Side-chain replacements in a nanobody against a Saprospirales prolyl isomerase

A single tryptophan, the only one in the target sequence, lay among tyrosines and phenylalanines at the site, with a proline-bearing loop nearby. The target was a peptidyl-prolyl cis-trans isomerase from Saprospirales, possibly one domain of it, and the binder was a nanobody. None of these binders was made or assayed, so all structures and binding effects are predictions.

Target: MYYDVVLTDIETEEERQSRLDVVRQRESEIAGKVGVTVQQYSAGQLAGEIKTTASGLKYIIHEEGSGDTPKPGNNVSVHYYGVLTDGTMFDTSFKNGEPISFPIGMGRVIPGWDEGIALLKPGGKATLFIPSQLGYGEQGSPPVIPPNAELIFYVEREK

Starting nanobody: QVQLQESGGGLVQPGGSLRLSCAASGSILASTDVGWYRQAPGKQRELVAAIAFTGALYYADSVKGRFTISRDNAKNTVYLQMNSLKPEDTAVYYCTANELLLGRIYWGQGTQVTVSS

Predicted structure:
């Protein structure tokens, strides 16, 4: 029953540690890029690159990807790194080493994500600047997201 | 299905201590922001303490210095140590797990804490 798994898929401690090292390295690289973006955003240096939607969502597309943008209900898979405007990280998909998956446009994520991720084709990469009304609002989300917080997400759509 | 179960409530005299425990089915507590809310009769629920998966801590002003939240991931359990209890701390206490981006907040059934002479 579990026979093939035991014989073929046993991960050694060395292999497990190597896999964890890769995940840590990827997160570290993204954190560095996001830190630069936060500094540039705070200094007003991104104004010429930022697009703003009717809802107030702001974004920069870094890579468009290929294929189609998703339709409501399509399952999407996203890696992300989320920070406050002071650079404090509050959530990342790298905590689990895998992207998150969810049906887009169905309210399974904050509104800024349902709108922002819908702009991306598979392989697309973007930074989303999410005003509080498209995030966690006046209440925030203790302990890490204060009231009325603007959120900055670096995102990569995998599928 | 995630289920949270609180324990450790009861009747205690003013100035006493209680330790609440929150246990979860599965390993949800390691990857979520975990909180303790309380609700006194006729009042709205309030968040009194929280610990993020990052380790960040929150305490309401009314409990700072008296309450301590902690997490034991090996036991998949979160604790609320409540010291120097006051009659104003009387409430039903609820454990929560907040998935943040995915928008789900899981709630326990609650445990009664009564601080009375």
């Amino acid at each position: 029953m579990y026979y093939d798994v035991v014989l073929t898929d046993i991960e050694t401690e060395e292999e497990r540690q190597s896999r964890l090292d890769v995940v840590r390295q990827r997160e570290s690289e993204i954190a560095g890029k996001v830190g630069v973006t936060v500094q540039q955003y705070s200094a007003g240096q991104l104004a010429g690159e930022i697009k703003t939607t009717a809802s107030g969502l702001k974004y920069i597309i870094h890579e468009e990807g290929s294929g189609d943008t998703p339709k409501p209900g399509n399952n999407v898979s996203v890696h992300y790194y989320g920070v406050l405007t002071d650079g404090t990280m509050f959530d990342t998909s790298f905590k689990n080493g895998e992207p998150i998956s969810f049906p887009i446009g169905m309210g399974r994520v904050i509104p800024g994500w349902d709108e922002g991720i819908a702009l991306l084709k598979p392989g697309g990469k973007a930074t989303l600047f999410i005003p509080s009304q498209l995030g966690y609002g006046e209440q925030g989300s203790p302990p890490v997201i204060p009231p009325n917080a603007e959120l900055i997400f670096y995102v990569e759509r995998e599928k | 299905q995630v289920q949270l179960q609180e324990s450790g409530g009861g009747l205690v005299q003013p100035g006493g201590s209680l330790r609440l425990s929150c246990a979860a089915s599965g390993s949800i507590l390691a990857s979520t922001d975990v909180g303790w809310y309380r609700q006194a009769p006729g009042k709205q629920r309030e968040l009194v303490a929280a610990i993020a998966f990052t380790g960040a801590l929150y305490y309401a002003d009314s409990v700072k210095g008296r309450f301590t939240i902690s997490r034991d991931n090996a036991k998949n359990t979160v604790y609320l140590q409540m010291n120097s209890l006051k009659p104003e701390d009387t409430a039903v206490y609820y454990c929560t797990a907040n998935e943040l981006l995915l928008g789900r907040i899981y709630w326990g059934q609650g445990t009664q804490v009564t601080v009375s002479s």

Residues were numbered sequentially along each chain, not by an antibody scheme. Each step altered the template, meaning the best design so far, and was compared with it.

Step 1. Leu100→Ala shortened a CDR3 residue that lay against target Asp91 and Tyr136 and hydrogen-bonded to Tyr136 through its backbone. Taken alone, the variant was predicted to bind far less tightly than the template, and it was dropped. No reliable pose emerged. Alanine can make the same backbone bond, so the likely loss was leucine's nonpolar bulk.

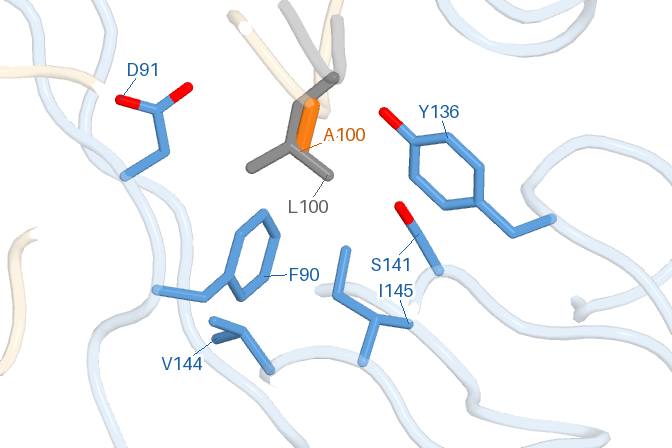
Binder Leu100→Ala near target Asp91 and Tyr136, with the old side chain in gray, the new one in orange and target residues in blue. Each close-up shows one of several predicted models, with close polar atoms joined by dashes; the discussion ignores those that don't recur across predictions.

Step 2. Tyr58→Arg + Leu100→Val changed a CDR2 ring resting on target Pro143 and the same leucine beside target Asp91 and Tyr136. The variant's predicted affinity decreased sharply, and the template stood. The binder could not be placed with confidence. Arginine gave up an aromatic face suited to proline, and valine had less reach than leucine; either could have been responsible.

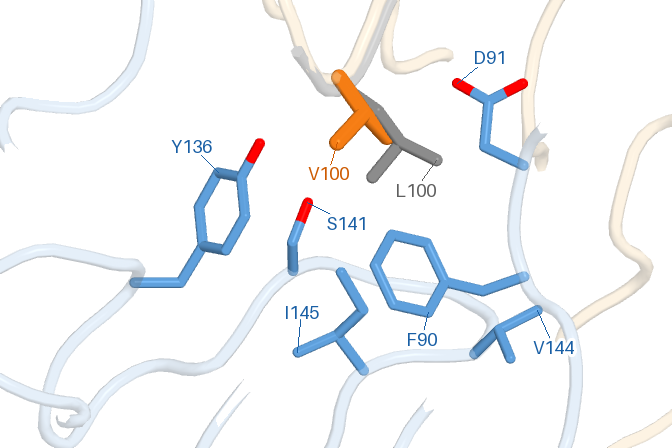
Binder Leu100→Val with target Phe90, Asp91, Tyr136 and Ile145.

Step 3. Asp33→Asn + Phe53→His altered a CDR1 residue touching target Pro143 and a CDR2 ring lying against target Asp91 and Lys95. Modelled binding was worse than the template's, and the pair was set aside. The pose was too uncertain to read. The smaller, more polar histidine may have covered the lysine's carbon chain less well, but this step could not separate the two replacements.

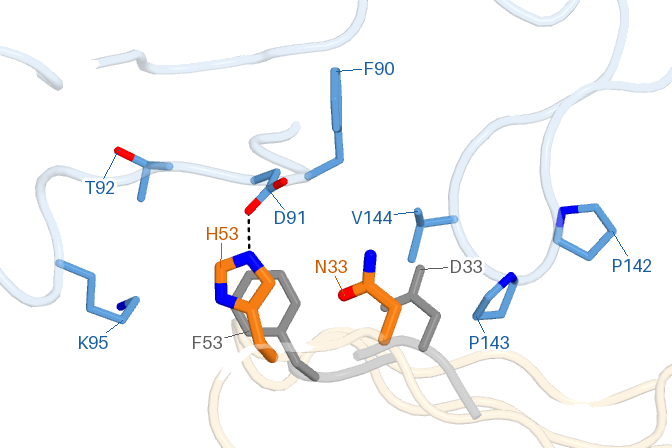
Binder Phe53→His and Asp33→Asn with target Asp91, Lys95 and Pro143.

Step 4. Ser31→Val + Leu101→Ile involved CDR1 and CDR3. Ser31 had a backbone hydrogen bond to target Lys95. Leu101 sat in a pocket of target Tyr80, Ile100, Ile110, Trp113 and Phe153, its backbone bonded to target Tyr136. With both replacements, affinity was expected to rise, and the variant became the template. Val31 kept its backbone bond and added packing against target Lys95 and Asn96. Ile101 lost target Ile110 and the Tyr136 bond but held the rest of the pocket, while binder Leu100 gained target Phe90 and Ile145. Broader nonpolar contact plausibly helped, though neither replacement could be credited separately.

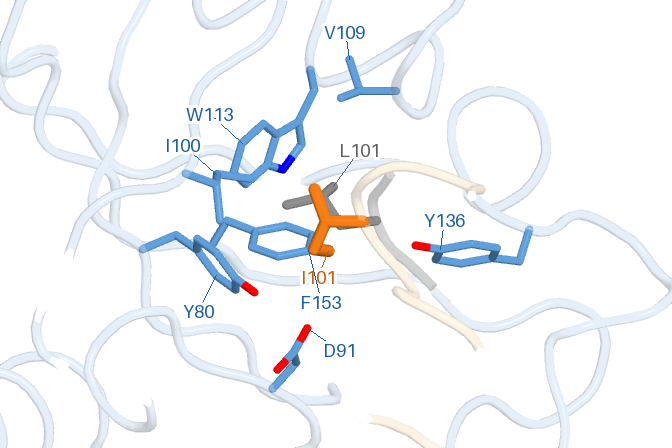
Binder Leu101→Ile among target Tyr80, Ile100, Trp113 and Phe153.

Step 5. Leu57→Thr + Asn98→Leu changed two peripheral residues. Leu57 in CDR2 only grazed target Pro143. Asn98 in CDR3, hydrogen-bonded to target Ser141 in the starting design, by now merely brushed it. Modelling suggested better binding, and both replacements were carried forward. Thr57 and Leu98 touched the same partners just as lightly, so the contacts did not explain the gain.

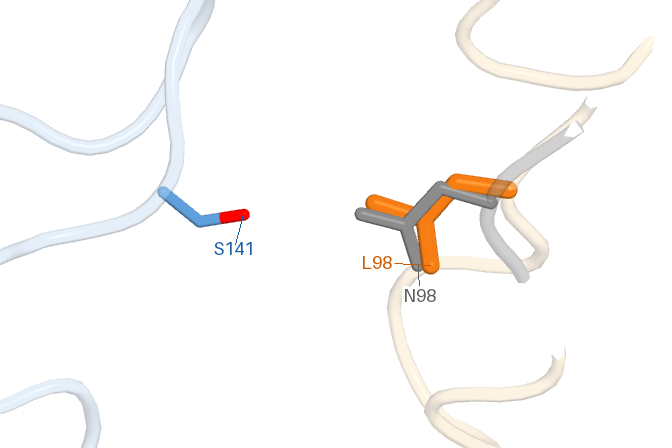
Binder Asn98→Leu beside target Ser141.

Step 6. Asp33→Ile put a branched hydrocarbon in place of the CDR1 carboxylate against target Pro143. On its own, this variant was predicted to bind about as tightly as the template, which was retained. Ile33 still met target Pro143, and binder Ala56 reached it too. However, binder Val31 lost its backbone bond to target Lys95, and binder Thr54 left target Phe90. The gains and losses may have cancelled.

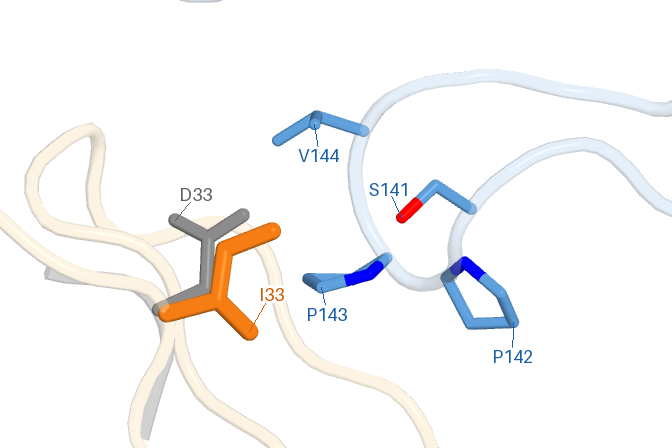
Binder Asp33→Ile with target Ser141, Pro142, Pro143 and Val144.

Step 7. Val31→Leu + Leu102→Val lengthened the CDR1 residue on target Lys95 and Asn96 and shortened a CDR3 residue that skimmed target Ile100, Ser101, Phe102, Arg108 and Val109. Computed affinity decreased steeply, and neither replacement was kept. Leu31 reproduced the valine's contacts, Val102 settled against target Ile100, and binder Ile101 added target Val109. Nothing in these contacts accounted for so large a drop.

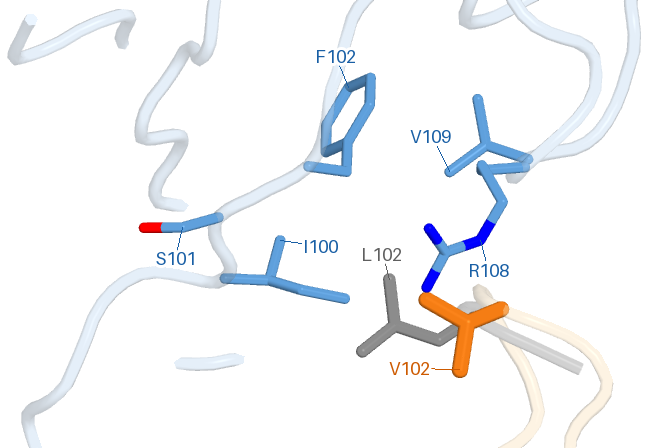
Binder Leu102→Val with target Ile100, Phe102, Arg108 and Val109.

Step 8. Asp33→Lys + Leu100→Ile reversed the charge beside target Pro143 and moved the branch point of the leucine that contacted target Phe90, Tyr136 and Ile145. Predicted binding was far worse than the template's, and the pair was discarded. Lys33 traded its packing for a hydrogen bond to the backbone of target Pro142. Binder Ile100 kept target Tyr136 and Ile145 but exchanged Phe90 for Asp91 and Ser141. Binder Leu29 and Thr32 gained hydrogen bonds to target Lys95 and Asp91, respectively, while binder Val31, Ala52 and Thr54 lost packing. The new polar contacts perhaps failed to repay the lost nonpolar ones.

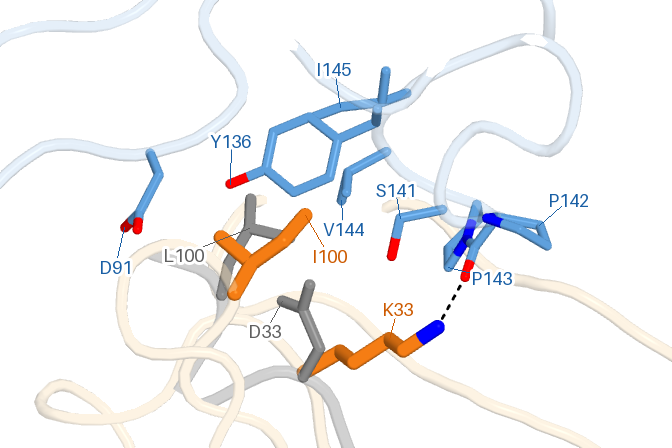
Binder Leu100→Ile and Asp33→Lys with target Asp91, Tyr136, Pro142 and Pro143.

Step 9. Tyr58→Leu + Leu102→Val replaced the CDR2 ring now spanning target Pro142 and Pro143, along with the CDR3 leucine lightly touching target Ile100 and its surroundings. With this pair, affinity was expected to fall a long way, so the template stayed. Leu58 still reached both prolines, and Val102 grazed only target Ile100, Arg108 and Val109. Binder Ile101 gained target Val109, and binder Ala52 lost target Pro143. Losing aromatic stacking on proline may have hurt, but the valine shared with step 7 was also suspect.

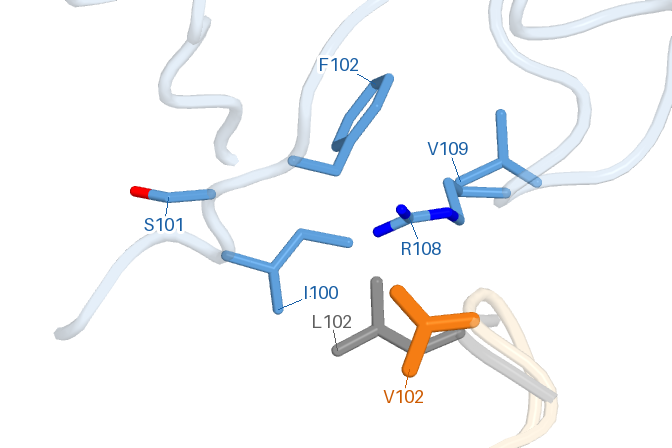
Binder Leu102→Val with target Ile100, Arg108 and Val109.

Step 10. Ala50→Leu + Leu102→Ile enlarged a small CDR2 residue against target Pro143 and reshaped the leucine that skirted target Ile100 and Val109. Modelling suggested much poorer binding, and the variant was abandoned. It yielded no trustworthy pose. Leu50 may have crowded the proline, or position 102 may have been ill suited to a side chain that branches next to the backbone, as both isoleucine and valine do.

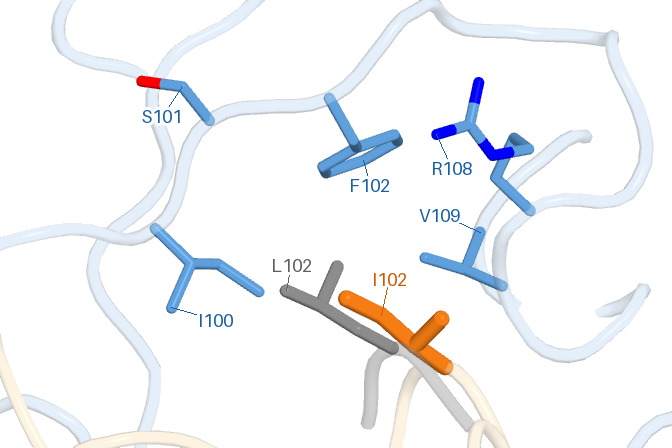
Binder Leu102→Ile with target Ile100, Ser101, Phe102 and Val109.

Step 11. Asp33→Asn exchanged the CDR1 carboxylate at target Pro143 for an amide of similar size. Taken alone, it was predicted to bind more tightly than the template, and it became the new template. Asn33 stayed on the proline. Binder Thr32 now packed against and hydrogen-bonded to target Asp91, and binder Phe53 reached target Thr92. Binder Val31 lost its hold on target Lys95, and binder Ala52 left target Pro143. Since isoleucine had brought no gain, removing the charge seemed insufficient; a small, neutral, polar group may have let CDR1 settle better. The result also cast suspicion on His53 in step 3, although that template had been different.

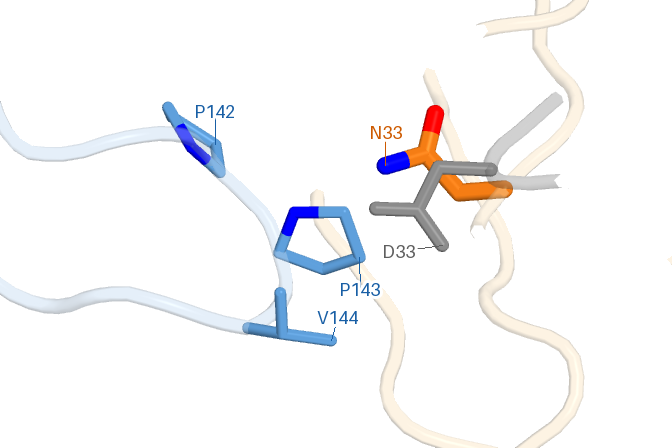
Binder Asp33→Asn beside target Pro142, Pro143 and Val144.

Step 12. Ile101→Arg changed the CDR3 residue enclosed by target Tyr80, Ile100, Trp113 and Phe153. The variant's predicted affinity decreased greatly, and isoleucine was retained. No dependable pose was found. A pocket that had accepted leucine and isoleucine probably offered too little room or polar compensation for a long, charged side chain.

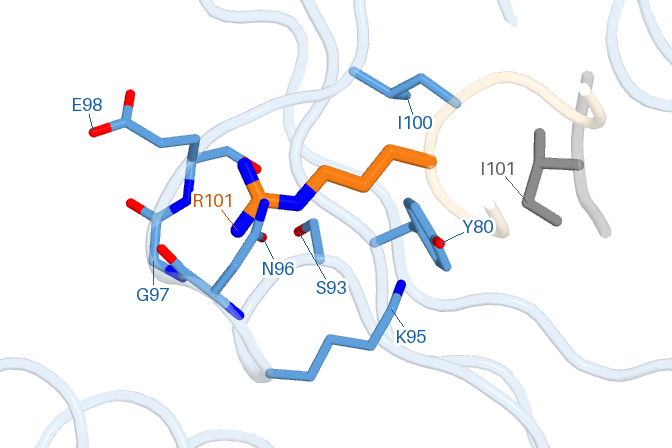
Binder Ile101→Arg, laid onto the earlier design's pose, with target Tyr80, Lys95, Glu98 and Ile100.

Step 13. Thr32→Lys replaced the CDR1 threonine that touched and hydrogen-bonded to target Asp91. Modelled binding was far worse than the template's, and the lysine was dropped. Lys32 formed a salt bridge with target Asp91 and a hydrogen bond to the backbone of target Thr92. However, binder Asn33 came off target Pro143, and binder Phe53 came off target Thr92. Fitting the longer chain likely disturbed its neighbours by more than the charge pair repaid.

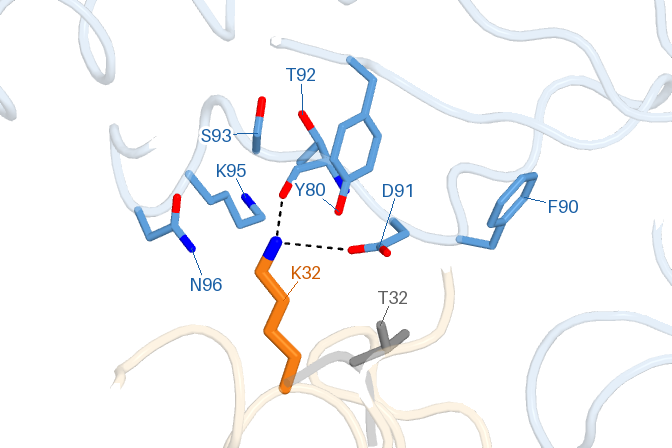
Binder Thr32→Lys with target Asp91, Thr92 and Lys95.

Step 14. Thr54→Ile made the CDR2 residue on target Met89 larger and wholly nonpolar. With this replacement, affinity was expected to fall markedly, and the template was unchanged. Ile54 spread over target Met89, Phe90 and Val144, while binder Ala52 regained target Pro143 and binder Leu100 regained target Asp91. Binder Thr32 lost both its packing and its bond to target Asp91, and binder Phe53 lost target Met89. As in step 13, an attractive local contact seemed to have come at the expense of the surrounding fit.

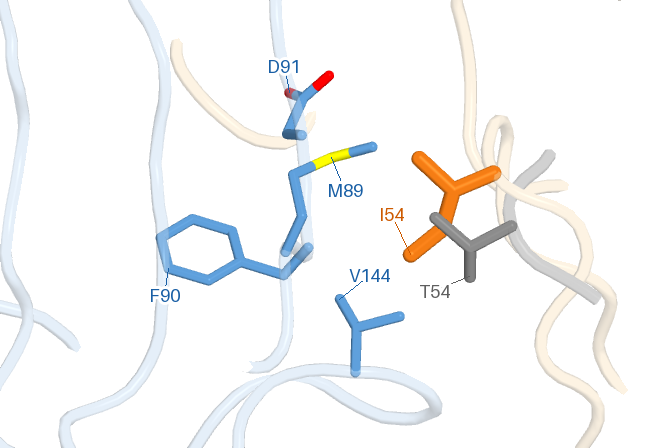
Binder Thr54→Ile with target Met89, Phe90 and Val144.

Step 15. Ala56→Leu + Leu102→Ser added bulk to a CDR2 residue on target Pro143 and put a small hydroxyl side chain where the CDR3 leucine now lay against target Ile100. Modelling suggested far poorer binding, and the pair was not adopted. The pose was again uncertain. Crowding at the proline and lost nonpolar cover at position 102 were both plausible causes.

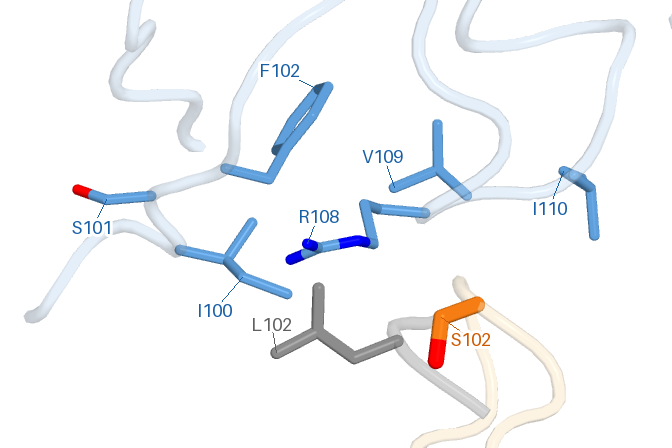
Binder Leu102→Ser with target Ile100, Phe102, Val109 and Ile110.

The best design overall came from step 11 and carried Ser31→Val + Asp33→Asn + Leu57→Thr + Asn98→Leu + Leu101→Ile. It had a confidently modelled interface and was predicted to bind far better than the starting nanobody.

Final nanobody: QVQLQESGGGLVQPGGSLRLSCAASGSILAVTNVGWYRQAPGKQRELVAAIAFTGATYYADSVKGRFTISRDNAKNTVYLQMNSLKPEDTAVYYCTALELILGRIYWGQGTQVTVSS

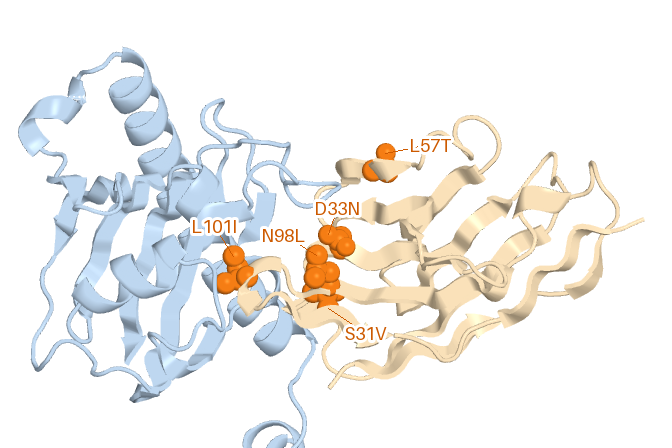
The final complex, with the target in pale blue, the binder in pale orange and side chains that differ from the start as orange spheres.

Against this target, the predictions favored a nonpolar CDR3. Binder position 101 called for an aliphatic residue, isoleucine in the best design, in the pocket around target Trp113. Binder Leu100 covered target Phe90, Tyr136 and Ile145, with a backbone bond to Tyr136. Leucine also appeared preferable at binder position 102, beside target Ile100, though it was never varied alone.

Around target Pro142 and Pro143, the models favored a neutral amide at binder position 33 and, less certainly, an aromatic ring at 58 and alanines at 50 and 56. Along the target stretch from Met89 to Lys95, they favored compact threonines at binder positions 32 and 54, and probably phenylalanine at 53. They argued against placing a charge in the pocket, trimming binder Leu100, or enlarging binder Thr32 or Thr54 for a salt bridge or extra packing that displaced neighbouring contacts.